The target was an EthD domain-containing protein from an Actinomycetes bacterium.

Target sequence: MTVKVHIWLRRKEGISPEDFREYWVNTHAPISRDGYEHLKGYDIHLVTKVPRDAEAPYDGLAVLTWEDRDGFGADMQSEVAKQGTDDLANFTSASGLLFVEEIPVK

Starting nanobody, numbered sequentially along the chain: EVQLQASGGGLVQAGGSLRLSCAASRSIASILQMGWYRQAPGKQRELVASIFRAGSTYYPDSVKGRFAISRDNAENTVYLQMNSLKPEDTAVYYCNTKYSGGSEFWGQGTQVTVSS

All structures and binding effects described here were predicted by computation, and none was measured in a laboratory.

The first step, F52Q/S56D/G102S, made predicted binding deteriorate sharply versus the starting design. In the binder's CDR2, Phe52 had rested against target Ile15, Asp19, Tyr23 and Phe91, while Ser56 hydrogen-bonded to target Ser16 and Asp19. Gly102 in CDR3 had only grazed the surface. The variant could not be placed reliably, and no single mutation could be blamed.

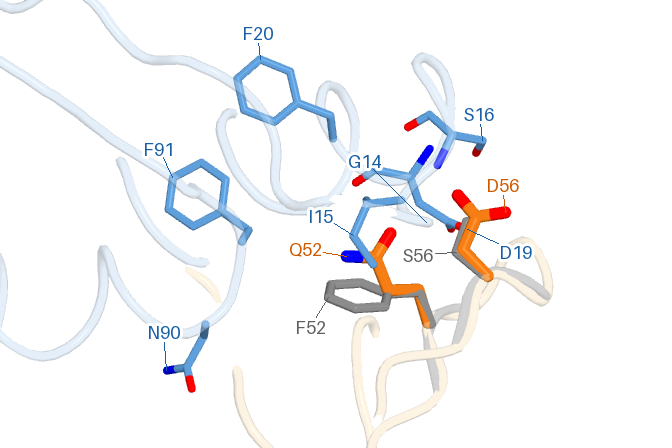
F52Q/S56D overlaid on the earlier pose near target Ile15, Ser16, Asp19 and Phe91, with old side chains gray, new ones orange and target residues blue. Throughout, dashed lines are the polar contacts of just the one model drawn; only those that persist from model to model count as bonds in the text.

With Q33R, predicted affinity fell far below that of the running best, still the starting design. Gln33 in CDR1 had leaned on target Tyr23. The longer, charged arginine gave no trustworthy pose, so there were no new contacts to explain the loss.

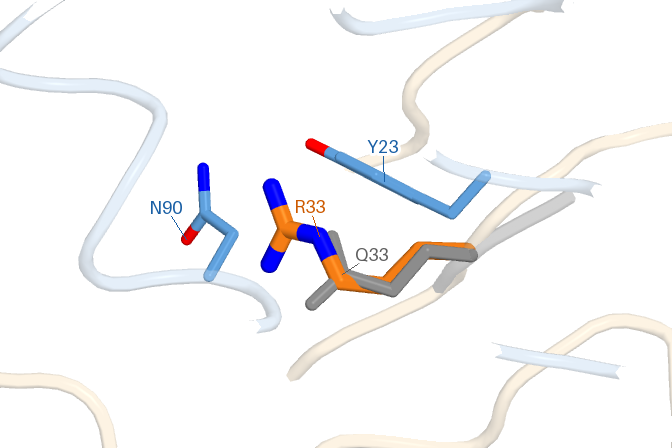
Q33R overlaid on the earlier pose beside target Tyr23 and Asn90.

Carrying L32E, the nanobody was predicted to bind more tightly, and it became the running best. Leu32 in CDR1 had touched target Glu22 and Asn26. The glutamate stayed against Asn26 and hydrogen-bonded to it, which a leucine side chain cannot do. That may have outweighed the loss of binder Arg53's salt bridge to target Glu22.

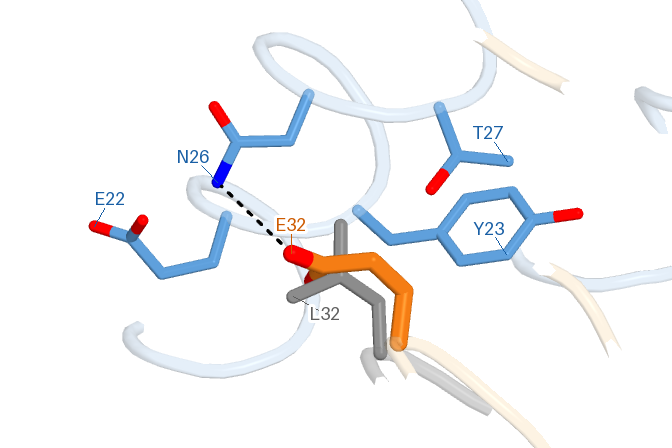
L32E with target Glu22, Tyr23, Asn26 and Thr27.

A54G was a computed improvement and was also kept. Ala54 in CDR2 had contacted target Glu18; glycine gave that up but retained the backbone hydrogen bond to target Asp19. Binder Gly55 lost its own bond to that aspartate, and binder Lys98 traded target Thr27 for Asn90. Perhaps a more flexible turn settled better, though the contacts offered no clear explanation.

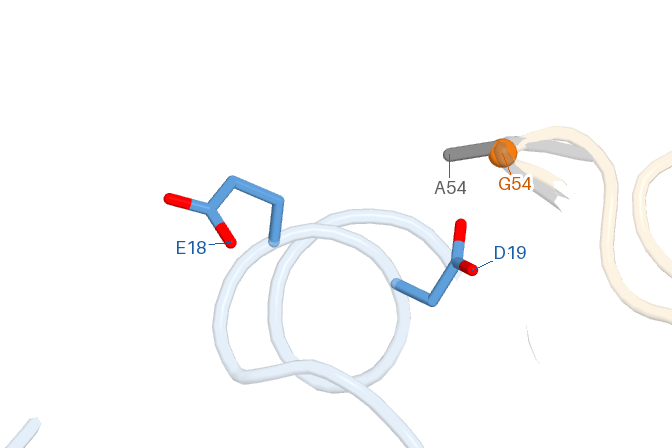
A54G beside target Glu18 and Asp19.

Following E32L/Q33Y/K98R, the modelled complex was less stable. The restored leucine lost the hydrogen bond to target Asn26. Tyr33 bonded to target Asn90, whose backbone Gln33 had held, and Arg98 in CDR3 gained a hydrogen bond to target Tyr23 and a salt bridge to Asp87. Elsewhere, binder Ser56 and Ser100 lost bonds to target Ser16 and Asn26, respectively. The new contacts apparently did not repay the losses.

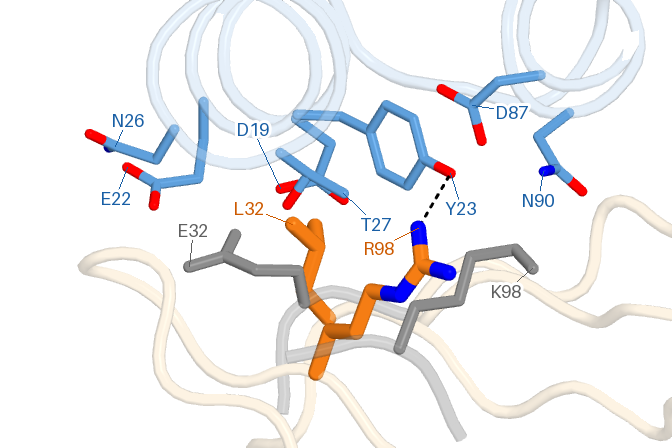
K98R and E32L among target Glu22, Tyr23, Asn26, Thr27 and Asp87.

F52Y/R53K/S103R weakened predicted binding relative to the running best. Binder Tyr52 hydrogen-bonded to the backbone of target Asn90 but lacked the phenylalanine's contact with target Phe91. Binder Lys53 formed a salt bridge to target Glu22, position 103 still found no steady partner, and Lys98 left target Asn90. Lost aromatic packing was a plausible cause, but it was not isolated.

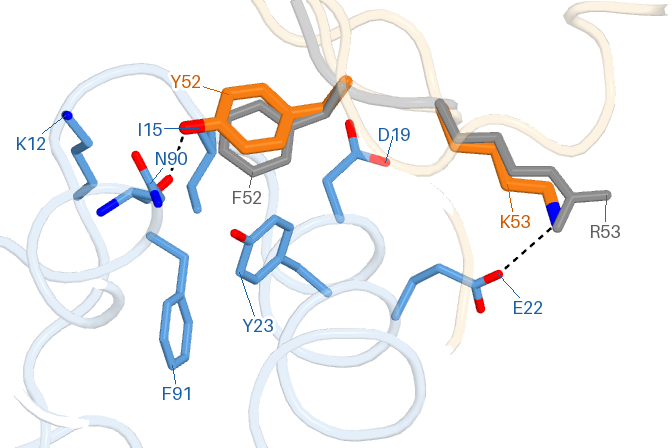
F52Y/R53K with target Ile15, Glu22, Tyr23, Asn90 and Phe91.

After K98A, computed affinity was diminished. The binder's lysine had lain against target Tyr23 and Asn90, whereas alanine scarcely reached the surface. Binder Gln33 also lost its hydrogen bond to the backbone of target Asn90, suggesting that the long side chain had supported its neighbour too.

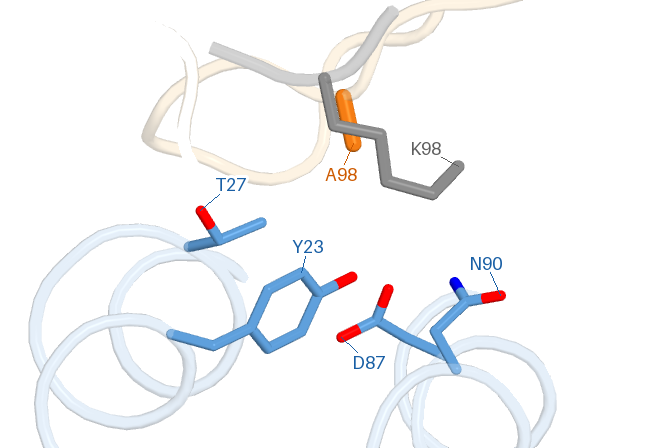
K98A facing target Tyr23, Thr27, Asp87 and Asn90.

The I31A/R53K/S100P variant was predicted to hold the target more tightly and became the running best. Binder Lys53 made a salt bridge to target Glu22, which the arginine had by then only brushed. Pro100 gave up serine's hydrogen bond to the backbone of target Asn26, and position 31 made no steady contact either way. Binder Glu32 lost its bond to target Asn26 and settled against Glu22. The salt bridge may have helped, although R53K had also been part of a losing combination.

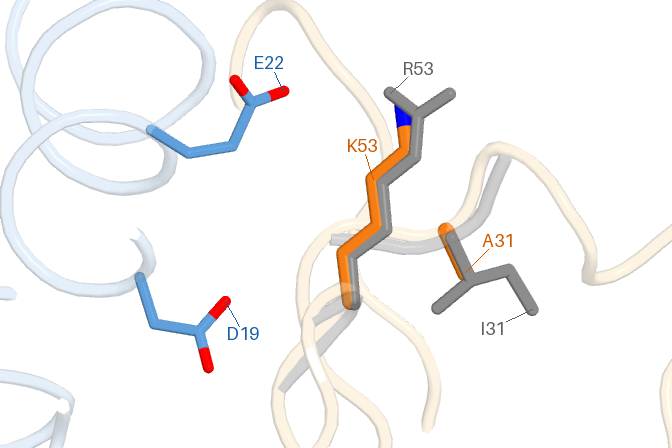
R53K and I31A, shown with target Asp19 and Glu22.

Q33R on this background was a large computed impairment. Binder Arg33 kept glutamine's contact with target Tyr23 and its bond to the Asn90 backbone, and engaged Asn90 further. However, binder Lys98 lost its packing against target Tyr23. Two long, positive side chains may have been competing for one patch.

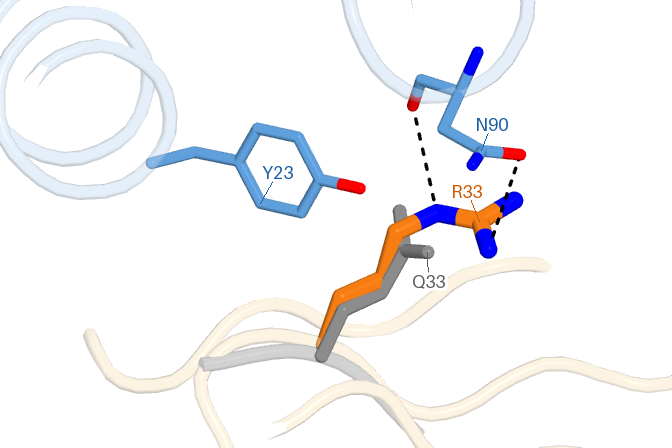
Q33R beside target Tyr23 and Asn90.

Following F52R/G55N/S56G, the complex was predicted to be much less stable, and no dependable pose emerged. These CDR2 mutations put a charge where the ring had met target Ile15 and Phe91, enlarged a glycine near target Asp19, and removed the hydroxyl facing target Ser16 and Asp19. Any of them could have been costly.

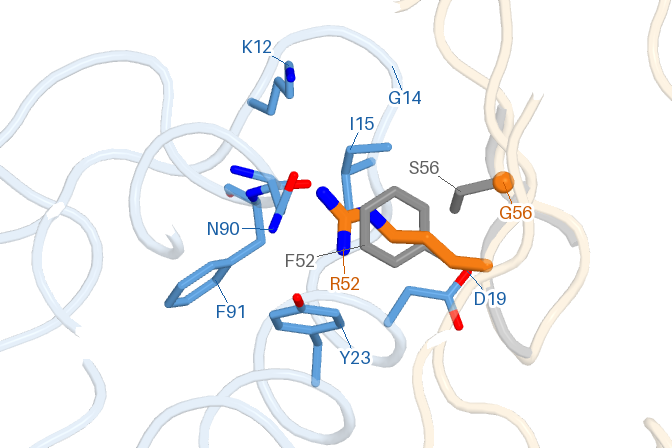
S56G and F52R overlaid on the earlier pose near target Ile15, Asp19, Tyr23 and Phe91.

With K53V/S56N/Y99T, predicted binding deteriorated greatly. Valine could not keep Lys53's salt bridge to target Glu22, and asparagine replaced the binder's closely bonded Ser56. Tyr99 in CDR3 had only skimmed target Thr27. The variant's placement was too uncertain to read new contacts.

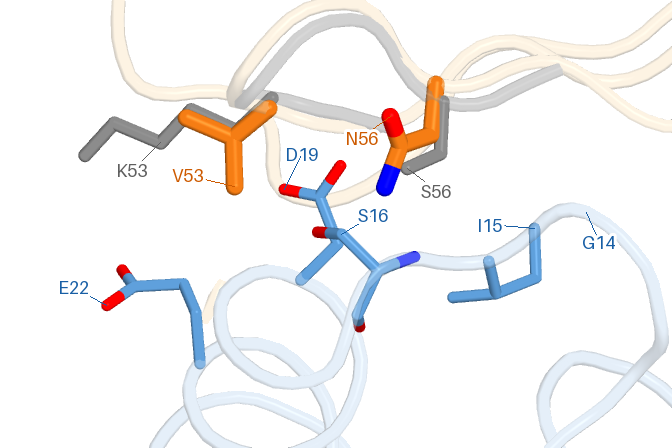
S56N and K53V overlaid on the earlier pose near target Ser16, Asp19 and Glu22.

S56I/P100L/G101I left expected affinity greatly diminished, with no reliable pose. Isoleucine had no hydroxyl to offer target Ser16 and Asp19. In CDR3, Pro100 had made little contact, but Gly101 had bonded backbone to backbone with target Asn26, a close approach that a branched side chain might obstruct.

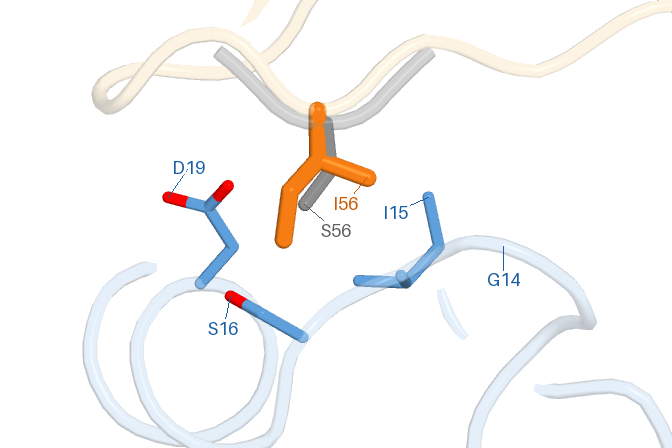
S56I overlaid on the earlier pose near target Ile15, Ser16 and Asp19.

Given K98A, the current running best was predicted to bind more loosely. The lysine's packing against target Tyr23 and Thr27 dwindled to a glancing touch, and binder Gln33 again lost its bond to the target Asn90 backbone. A new hydrogen bond from framework Tyr37 to that asparagine apparently did not compensate.

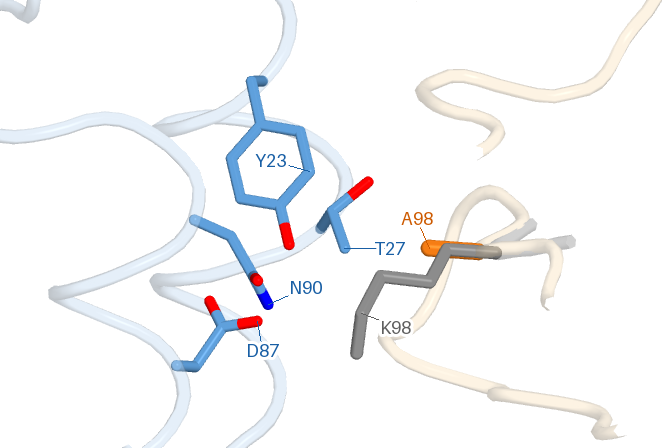
K98A with target Tyr23, Thr27, Asp87 and Asn90.

K53W/S56F/G102L amounted to a severe predicted impairment. Bulky hydrophobic residues replaced the lysine paired with target Glu22, the serine bonded to target Ser16 and Asp19, and a glycine at the edge of the interface. Crowding and lost polar contacts were both plausible, but there was no credible pose to distinguish them.

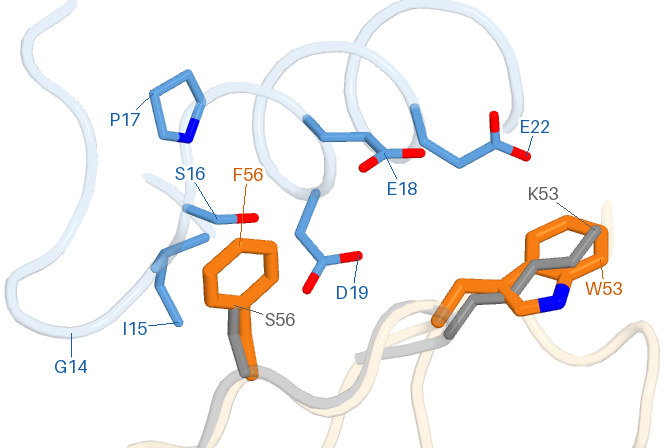
S56F and K53W overlaid on the earlier pose near target Ile15, Ser16, Asp19 and Glu22.

Following Q33R/K98A/E104Q, the modelled complex was more stable, and this step gave the new running best. Binder Arg33 lay against target Tyr23 and Asn90 without glutamine's bond to the backbone, Ala98 hardly reached the target, and framework Tyr37 bonded to target Asn90. In CDR3, Gln104 hydrogen-bonded to target Asp87, where the like-charged glutamate had made no steady contact.

Q33R and K98A had each lost twice alone. Removing the lysine may have freed room for the arginine and relieved repulsion between them, but E104Q was never tried separately, so its share remained unknown.

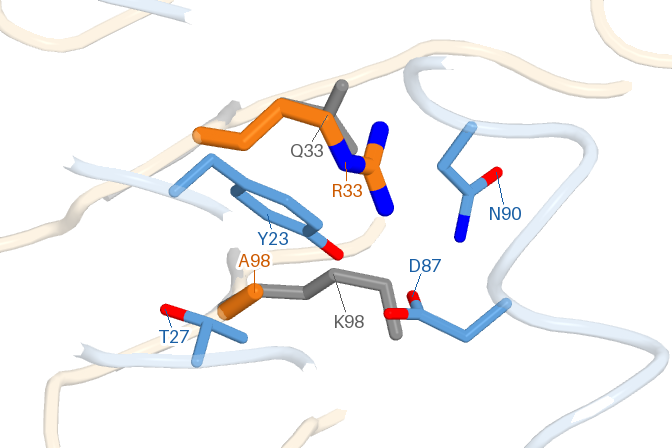
K98A and Q33R against target Tyr23, Thr27, Asp87 and Asn90.

F52T made computed binding deteriorate steeply versus the new running best, leaving no convincing pose. Threonine was presumably too small and polar to cover target Ile15, Tyr23 and Phe91 as the ring had. As a lone mutation, it tied the loss directly to binder position 52.

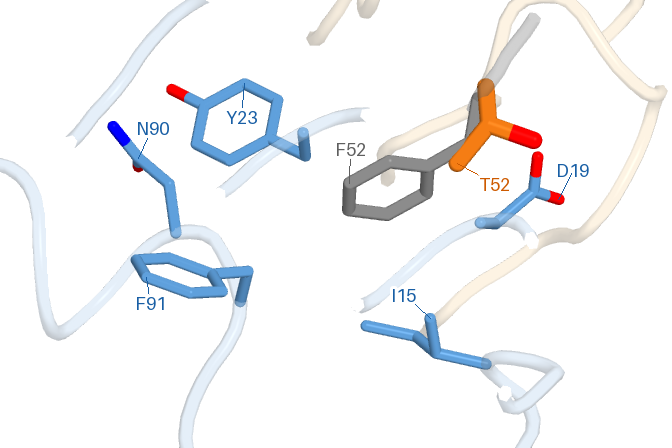
F52T overlaid on the earlier pose near target Ile15, Asp19, Tyr23 and Phe91.

With F52K/T57H/Y58E, predicted affinity dropped far below the running best. Lysine brought a charge to the largely hydrophobic site of binder Phe52, and glutamate replaced the Tyr58 ring that had rested on target Lys12. Binder Thr57 had only brushed target Glu13 to Ile15. The variant could not be positioned with confidence.

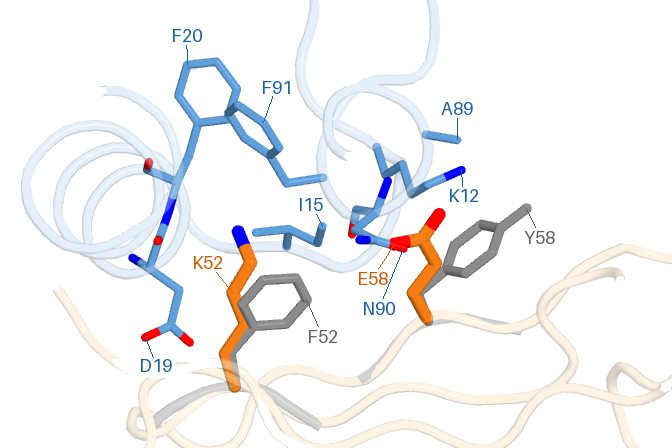
F52K/Y58E overlaid on the earlier pose near target Lys12, Ile15, Asp19 and Phe91.

The S56N variant was expected to bind much more loosely. Asparagine still hydrogen-bonded to target Ser16 and Asp19, but it lost serine's packing against target Ile15 and Asp19, the bond to the Ser16 backbone, and the bond from its own backbone to Asp19. Binder Glu32 meanwhile left target Glu22 and bonded to Asn26 again. Polarity alone seemed insufficient at position 56, where serine's small size probably mattered as well.

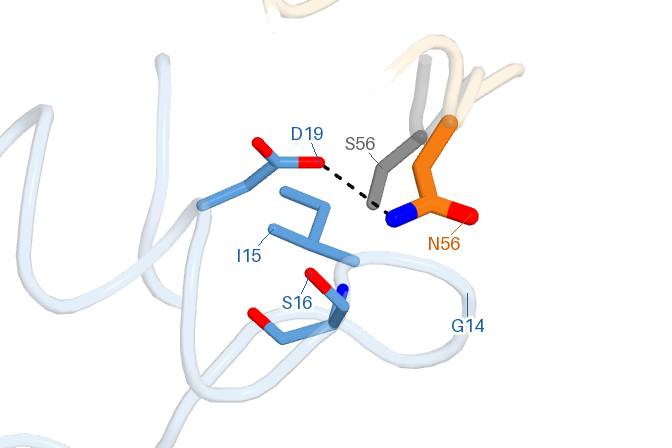
S56N beside target Gly14, Ile15, Ser16 and Asp19.

The best design overall carried I31A/L32E/Q33R/R53K/A54G/K98A/S100P/E104Q. It was predicted to bind far better than the start, with a confidently modelled interface.

Final sequence: EVQLQASGGGLVQAGGSLRLSCAASRSIASAERMGWYRQAPGKQRELVASIFKGGSTYYPDSVKGRFAISRDNAENTVYLQMNSLKPEDTAVYYCNTAYPGGSQFWGQGTQVTVSS

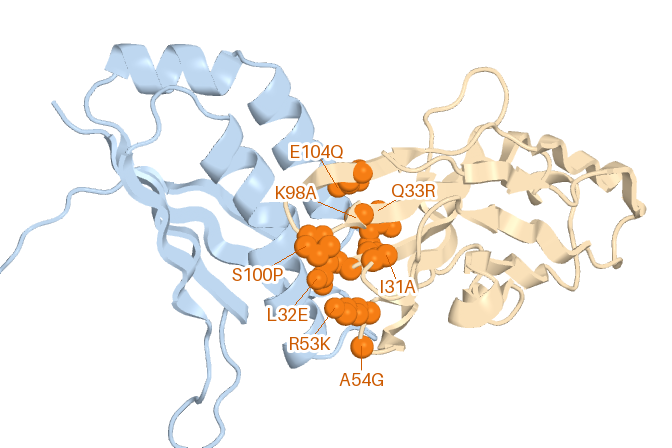
The whole final complex, with the target pale blue, the binder pale orange and side chains that differ from the start as orange spheres.

The predictions favored a binder anchored through CDR2, with Phe52 against target Ile15, Asp19, Tyr23 and Phe91, and the small hydroxyl-bearing Ser56 bonded to target Ser16 and Asp19. Binder Gly54 was preferred to alanine beside target Asp19, and Tyr58 rested on target Lys12. Near target Asn26, glutamate did better than leucine at binder position 32 despite the nearby target Glu22, while binder Gly101 supplied a backbone hydrogen bond. Around target Tyr23, Asn90 and Asp87, the favored arrangement was binder Arg33, Ala98 and Gln104 as a set, supported by framework Tyr37.

The predictions argued against pairing Arg33 with Lys98 on the binder, or trimming Lys98 alone. Above all, they favored leaving Phe52 and Ser56 in place, since every variant that changed either one fared worse.